Designing an antibody Fv against an SsgA family regulator

The target is an SsgA family sporulation/cell division regulator from Streptomyces: MRSLSLTIHTIPEPKIRVPLKAEFHYAVADPLTVLVELRASPSDVVSWVISRDLLFDGTTEPSGLGDVRLWPSGSGTRRVMYMKLEAHGTSCLLEMDPEPLEKWLLETFALVHPGTELCDVDWHAVTAGLMSD

The starting Fv, with VH and VL each numbered sequentially: VH: DVQLQESGPSLVKPSQTLSLTCSVTGDLLLLGRRSWIRKFPGNRLEYMGFVSLSGDTYYNPSLKSRISITRDTSKNQYYLDLNSVTTEDTATYYCANRGLRYWGQGTLVTVSA VL: DIVLTQSPATLSVTPGNSVSLSCRASQSVDDALHWYQQKSHESPRLLIKYADELESGIPSRFSGSGSGTDFTLSINSVETEDFGMYFCQQSLNYQKTFGGGTKLEIK

Here is the predicted structure of the unmutated complex.
């Protein structure tokens, strides 16, 4: 289990940036995805399960379609990453520093190397479970 | 350091499938999107598409019915297949990685009877 | 597709002089515009990313500017190794496109 905590910003309107805490969680048992918890207050948390690959690609180029979209943007001396999340007819735009996230994702790739995420799955056990239904 | 190398036939007949391999050395380049780009005579560059680490693909709409990009992470390789080629597919083909920061040396493929 | 139009097509310059190369997009690409150099028999080399970020290892005589639809690559005091082709490339979405190129040649 690896976790990253960042202060990021939501952009409810073009000139308004509101800080919130984002926590990223990676577990070897769920090797393809990252749990993203967005905390507006101690009791007000929204969770998203997002592809590790999609997050990593989004640190350097546009990534995702539909409900989760990421793209880097920047001018001057610092590039940011935008993340747009859509659910149930609403949307949320987030702005964050891609560098801490990129570094953290590289640490998760050291735990489970890209392209090997399913190599240790016991397919006999999975097949037996499905057939018992 | 970190290298990409294209390989495959330099001559393909019309109506056949053009098949190329990109071999990757260096662990960092296994991370991110695996792209193919071609350069036509006259210096026009065309982005052909990518395959991601998880196997998701994107193809240039102008090629969508003819193109397939795949990967084999166990061999650190990814592949381009372009079906039903014509002389208009004659170009230098490049593999590129990670937002097109890293490029192979390119391989010229001529489509001729 | 987003069309990138580069001008001039050919630019002749005496070494030591400074030049500017233009790239115009058919629609806004925000800052998702990158510059590459390609010399004869070589693969493209990234010079500038995201309009104005100099790539590591690229000489500081190269600089980029612009946003939206109009972008410029500048080379201060052109050196003999700078001659070759220059391409702009946009990455606003998955369908990346390239400009037609500017050939920088000795006057």
């Amino acid at each position: 289990m690896r976790s990253l905590s960042l202060t990021i910003h939501t952009i409810p309107e073009p000139k308004i940036r509101v800080p919130l805490k984002a926590e990223f969680h990676y577990a070897v048992a769920d090797p393809l995805t990252v749990l993203v918890e967005l905390r507006a207050s101690p009791s007000d948390v929204v969770s998203w399960v997002i592809s590790r690959d999609l997050l990593f690609d989004g640190t350097t180029e546009p990534s995702g379609l539909g409900d989760v979209r990421l793209w880097p943007s920047g001018s001057g001396t610092r590039r940011v990453m935008y993340m747009k999340l859509e659910a149930h007819g609403t949307s949320c735009l987030l702005e964050m520093d891609p560098e801490p996230l990129e570094k953290w994702l590289l640490e998760t790739f050291a735990l489970v190397h890209p392209g090997t995420e399913l190599c240790d799955v016991d397919w006999h056990a999975v097949t037996a479970g499905l057939m018992s239904d | 350091d970190v290298q990409l190398q294209e390989s495959g036939p330099s001559l393909v007949k019309p109506s056949q499938t053009l098949s190329l391999t990109c071999s990757v050395t260096g662990d960092l380049l296994l991370l991110g999107r695996r792209s193919w780009i071609r350069k036509f005579p006259g210096n026009r560059l065309e982005y052909m598409g990518f395959v991601s680490l998880s196997g998701d693909t994107y193809y240039n709409p102008s090629l969508k019915s003819r193109i397939s990009i795949t990967r084999d992470t166990s061999k650190n390789q990814y592949y381009l297949d372009l079906n039903s080629v014509t002389t208009e597919d004659t170009a230098t083909y490049y593999c590129a990685n990670r937002g097109l920061r890293y490029w192979g040396q390119g391989t010229l493929v001529t489509v001729s009877a | 597709d987003i069309v990138l139009t580069q001008s001039p097509a050919t630019l002749s310059v005496t070494p030591g002089n400074s030049v500017s190369l233009s790239c115009r997009a058919s629609q806004s690409v925000d800052d998702a515009l990158h510059w590459y150099q390609q010399k004869s028999h070589e693969s493209p080399r990234l010079l500038i990313k995201y309009a104005d970020e100099l790539e590591s290892g690229i000489p500081s005589r190269f600089s980029g500017s612009g946003s939206g639809t109009d972008f410029t690559l500048s080379i201060n005091s052109v050196e003999t190794e700078d001659f070759g082709m220059y391409f702009c490339q946009q990455s606003l979405n998955y369908q990346k496109t390239f400009g037609g190129g500017t050939k920088l040649e000795i006057k």

All structures and binding effects here come from computation rather than measurement.

1. For VH L31V with VL Y94F, predicted affinity is compromised. VH V31 keeps the leucine's contacts with target F56, F109 and P114. VL F94 rests against target P62 but, lacking a hydroxyl, loses the hydrogen bond to the target G64 backbone, a plausible cost. The starting Fv remains the working design.

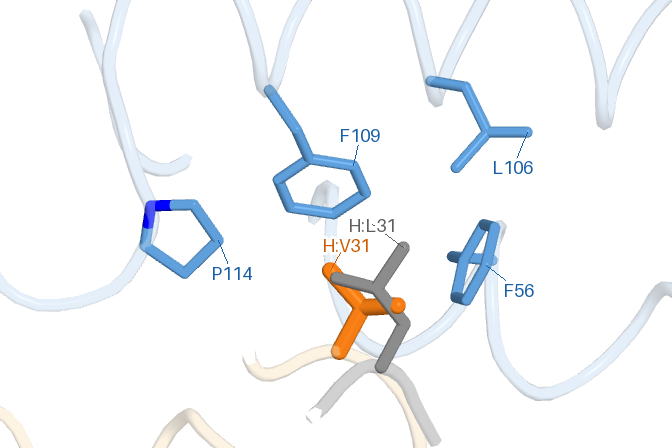
VH L31V near target F56, F109 and P114, with the old side chain gray, the new one orange and target residues blue. In every panel, a dashed line is a polar contact in that particular model; the text follows the consensus of the predictions, so the two can differ.

2. Introducing VH R33H/R98K and VL Y94S sharply decreases predicted affinity, and the candidate cannot be placed reliably on the target. In the working design, VH R33 forms salt bridges with target D57 and E61, and VH R98 with target E102. Histidine is mostly neutral and lysine offers fewer hydrogen bonds, so both may suit this acidic surface less well.

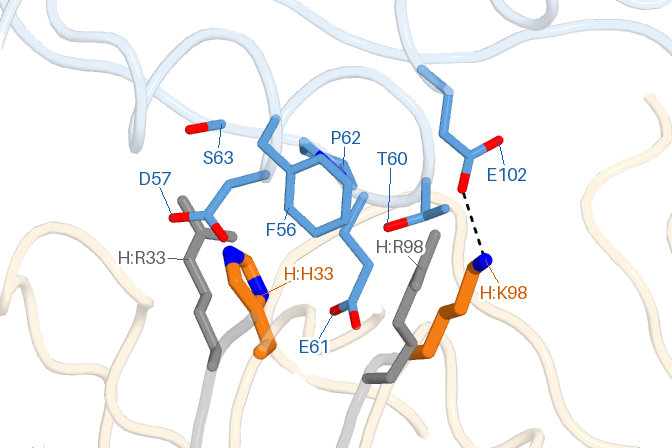
VH R33H/R98K with target F56, D57, E61 and E102.

3. With VH L53Y and VL Y94F, modelled binding deteriorates greatly, leaving no trustworthy pose. VH L53 lies against target D53 and P114, where an aromatic ring may not fit. Candidate 1 also carries VL Y94F and suffers less, which casts suspicion on the new tyrosine.

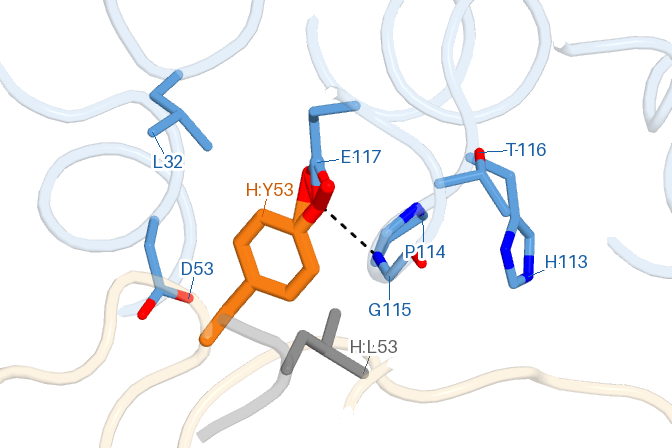
VH L53Y with target D53, H113, P114 and G115.

4. VH R34I/L53V with VL E53D is expected to improve binding. VH V53 keeps target P114 but leaves target D53, while VH position 34 has no stable target contact before or after. The shorter VL D53 gives up a salt bridge to target R79. Elsewhere, VL D31 gains a hydrogen bond to target S73, VL D52 loses one to target G76, and VH L31 eases off target F56. These contacts do not readily explain the gain. This candidate becomes the working design.

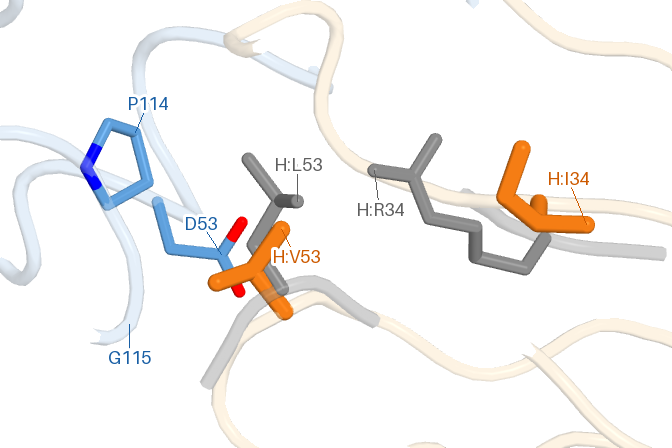
VH R34I/L53V with target D53, P114 and G115.

5. Comparing VH L31G/S52A plus VL Y94W with the working design gives the working design a large predicted advantage. The new pose is uncertain. Glycine removes a side chain that grazes target F56, and alanine cannot keep serine's hydrogen bond to target D53. Tryptophan may fit poorly where VL Y94 lies along the target loop from P62 to L65.

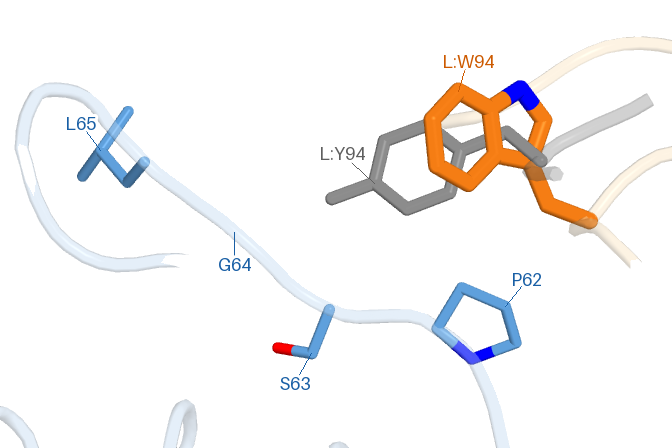
VL Y94W with target P62, S63, G64 and L65.

6. When VH S52R and VL Y94L are introduced, the modelled complex is much weaker and its geometry unresolved. Arginine might seem suited to target D53, but it may be too long for the space serine occupies. Leucine also lacks the hydroxyl for bonding to the target G64 backbone.

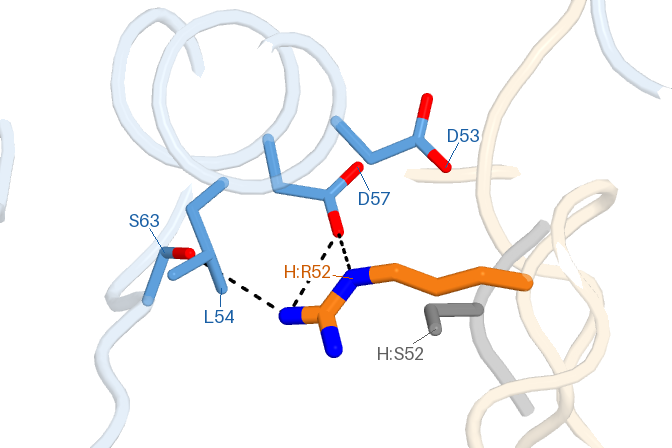
VH S52R with target D53, L54, D57 and S63.

7. For VL D31A/S91L, predicted affinity is severely compromised, and no dependable pose emerges. Alanine cannot reproduce the aspartate's hydrogen bonds to target S73 and the G74 backbone. Leucine adds bulk where VL S91 only brushes target P62. Either could be responsible.

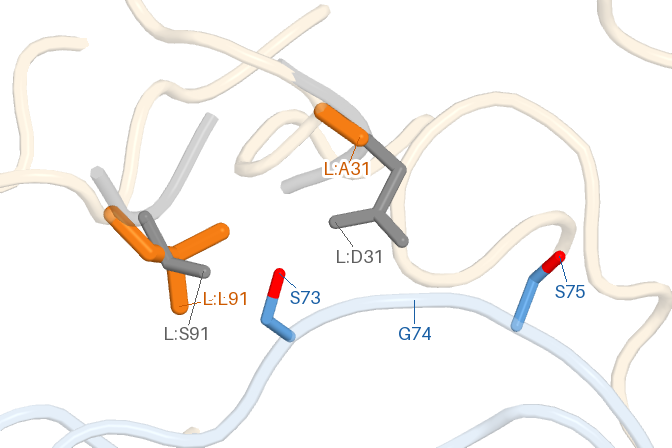
VL D31A/S91L with target S73, G74 and S75.

8. Introducing VH L30H/V53I leaves predicted affinity about unchanged. VH H30 loses the leucine's contact with target P114, while VH I53 keeps its own and also reaches target D53 and F109. VL D52 gains polar contacts with target S75 and R78, and VH R98 with target T60. Gains and losses may cancel, and neither mutation is kept.

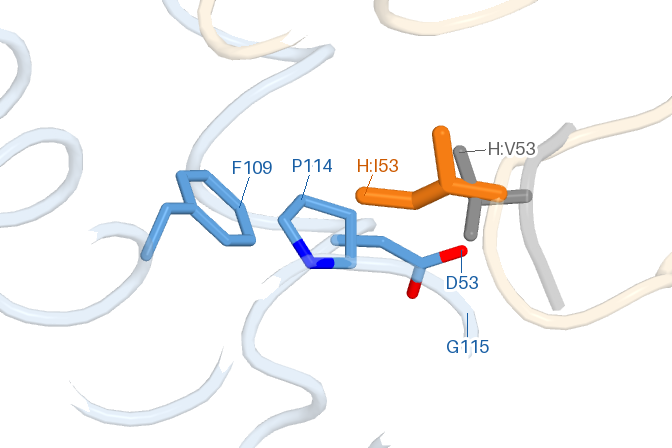
VH V53I with target D53, F109 and P114.

9. With VH L31F and VL S91I/Y94F, computed binding falls far below the working design, and the new contacts cannot be assigned. VL position 94 again loses its hydroxyl, while larger side chains arrive near target F56 and P62. Their separate effects are unknown.

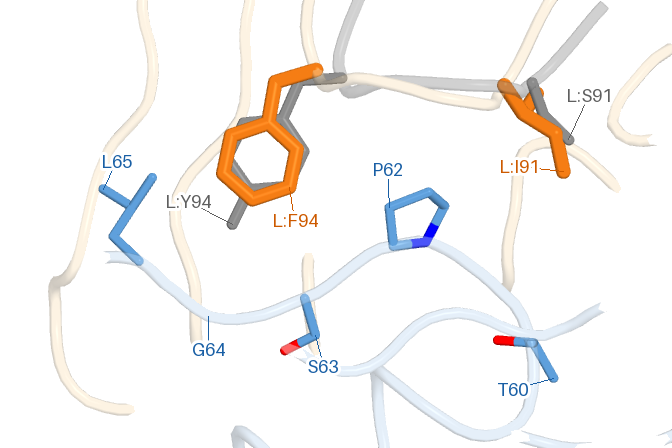
VL S91I/Y94F with target T60, P62, G64 and L65.

10. VH V53F/R98I with VL Y94H is expected to weaken binding greatly, and yields no reliable structure. VH R98 normally lies against target F56 and T60, hydrogen-bonds to target T59 and the F56 backbone, and pairs with target E102. Isoleucine offers none of that polar chemistry. The phenylalanine may also crowd target P114.

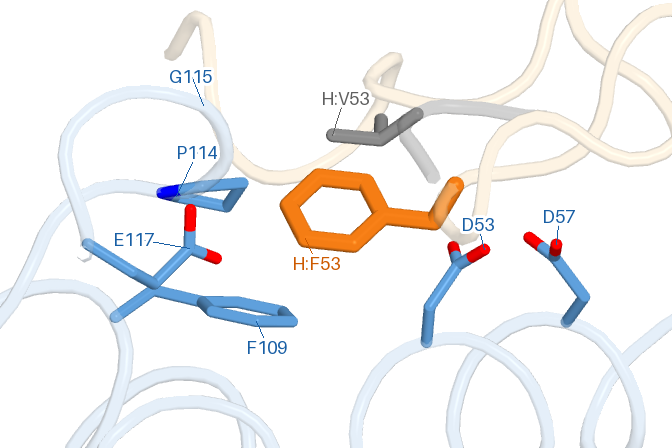
VH V53F, overlaid on the earlier design's pose, with target D53, F109 and P114.

11. Between VH S52T/R98W and the working design, predicted binding strongly favors the working design. The candidate's placement is unclear. Tryptophan is large but cannot form the salt bridge to target E102, a likely loss. Threonine retains a hydroxyl for target D53, though its extra methyl group may interfere.

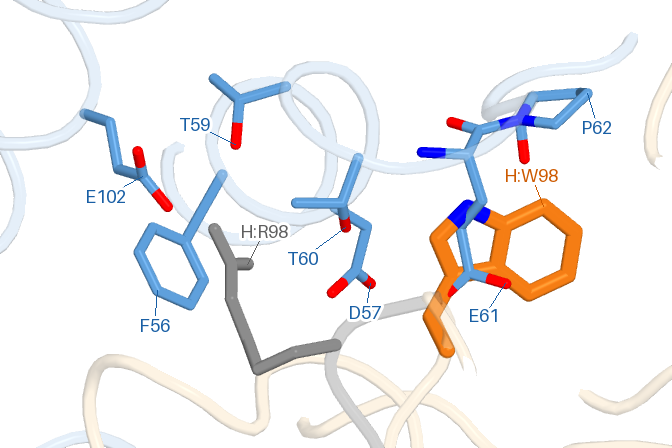
VH R98W, overlaid on the earlier design's pose, with target F56, T59, T60 and E102.

12. When VH L31M and VL Y50S/K96R are introduced, the predicted complex is far weaker. VL Y50 covers target P72, S73 and R79 and hydrogen-bonds to the target T60 backbone, whereas serine merely grazes target G74. VL R96 preserves the salt bridge to target E61 and VH M31 meets target P114, so the missing ring is the likeliest cause. Hydrogen bonds from VH R33 to target D57 and VH S52 to target D53 also disappear.

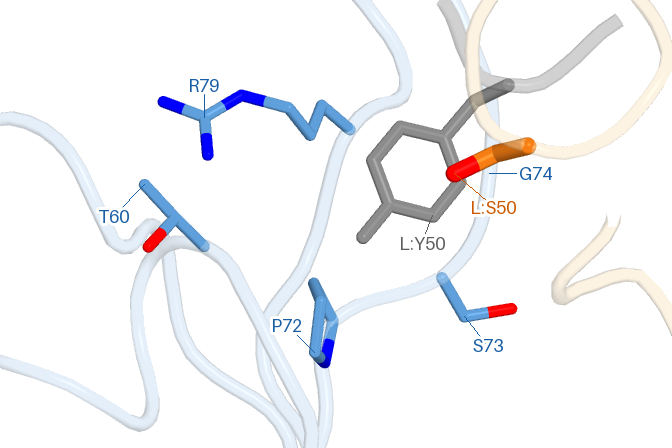
VL Y50S with target T60, P72, S73, G74 and R79.

13. For VH S54G with VL D31L, computed affinity is reduced. VH G54 keeps its backbone hydrogen bond to target D53 but loses the side-chain one. VL L31 still touches target G74, without the aspartate's bonds to that residue and target S73. Both sites appear to prefer polar side chains.

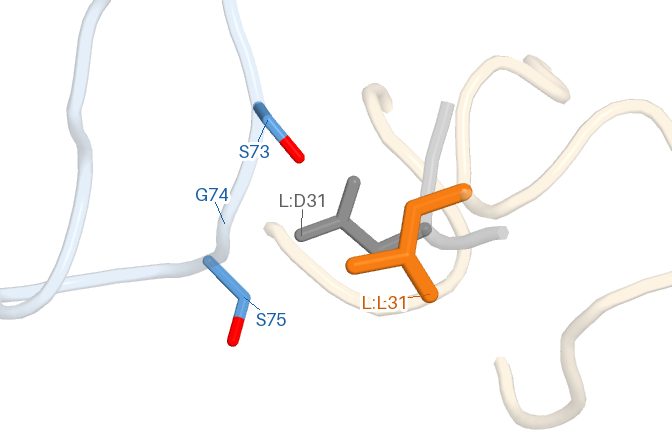
VL D31L with target S73, G74 and S75.

14. Introducing VH R98H and VL Y50F/Y94N greatly decreases predicted affinity, with no credible pose. Histidine probably cannot replace arginine opposite target E102. Phenylalanine lacks a hydroxyl for the target T60 backbone, and asparagine has no ring to lay against target P62.

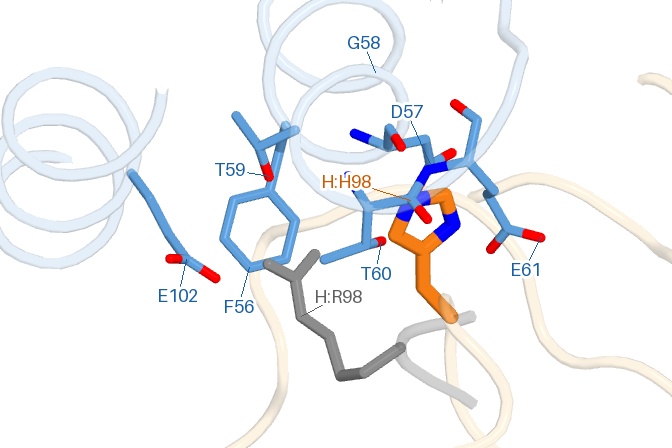
VH R98H, overlaid on the earlier design's pose, with target F56, T59, T60 and E102.

15. With VH L31Y/S52D, modelled binding improves over the working design. Where leucine only skims target F56, VH Y31 sits against target F109 and P114, aromatic and proline surfaces that suit a ring. VH V53 also gains contact with target D53. VH D52 loses serine's hydrogen bond to target D53 and approaches the like-charged target D57, so better packing may outweigh an electrostatic cost, though neither mutation is tested alone. Both join the working design.

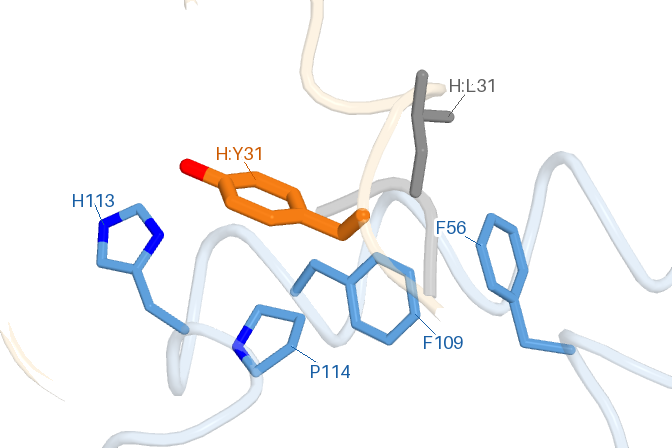
VH L31Y with target F56, F109, H113 and P114.

16. VH L29K/R101A is expected to leave binding roughly as it is. VH K29 retains the leucine's contact with target L106, presumably through its aliphatic stem, but loses target E102. VH position 101 has no persistent target contact in either form. The working design stays unchanged.

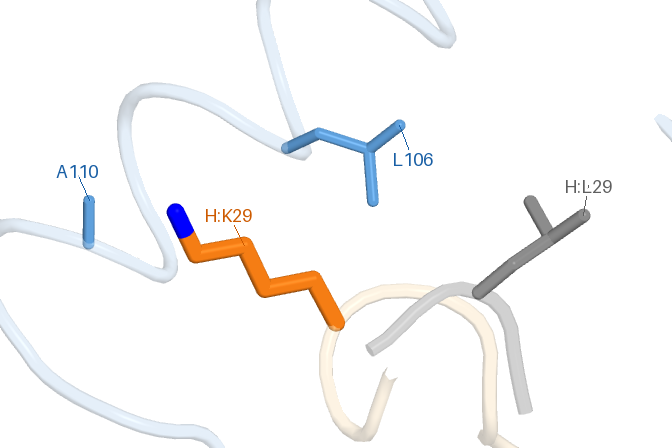
VH L29K with target L106 and A110, the old binder overlaid on the new pose.

17. Set against the working design, VH V53L with VL Y94L is at a predicted disadvantage in binding. VH L53 touches target D53 and P114 just as valine does, and VH Y31 picks up target H113. VL L94, however, loses the bond to the target G64 backbone and scarcely reaches target L65, which more plausibly explains the decline.

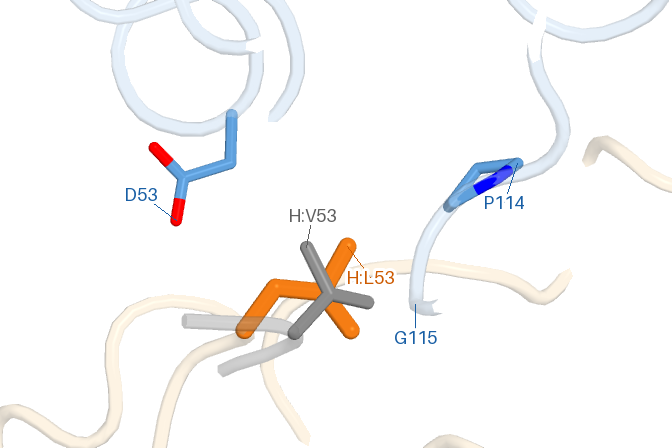
VH V53L with target D53, P114 and G115.

Candidate 15 is the best overall, carrying VH L31Y/R34I/S52D/L53V and VL E53D. It is predicted to bind far better than the starting Fv, with moderate confidence in the modelled interface.

Its sequence: VH: DVQLQESGPSLVKPSQTLSLTCSVTGDLLLYGRISWIRKFPGNRLEYMGFVDVSGDTYYNPSLKSRISITRDTSKNQYYLDLNSVTTEDTATYYCANRGLRYWGQGTLVTVSA VL: DIVLTQSPATLSVTPGNSVSLSCRASQSVDDALHWYQQKSHESPRLLIKYADDLESGIPSRFSGSGSGTDFTLSINSVETEDFGMYFCQQSLNYQKTFGGGTKLEIK

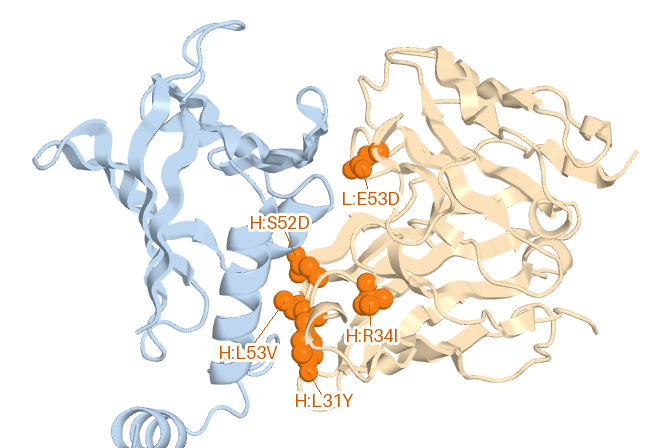
The final complex, with the target pale blue, the binder pale orange and side chains that differ from the start as orange spheres.

The predictions favor positive charge against the target's acidic surface: VH R33 at target D57 and E61, VH R98 at target E102, and VL K96 at target E61. Around these, they favor tyrosines at VL 50, against target P72 and S73, and at VL 94, bonding to the target G64 backbone. Small hydrogen-bonding side chains suit VH 54 and VL 31. Near target F109 and P114, the preferred combination is tyrosine at VH 31 with valine or isoleucine at VH 53, and aspartate is accepted at VH 52.

The predictions argue against replacing VH R33, VH R98 or either of those VL tyrosines, placing a ring at VH 53, or enlarging VL S91. Every candidate combines mutations, so each single-position preference remains an inference.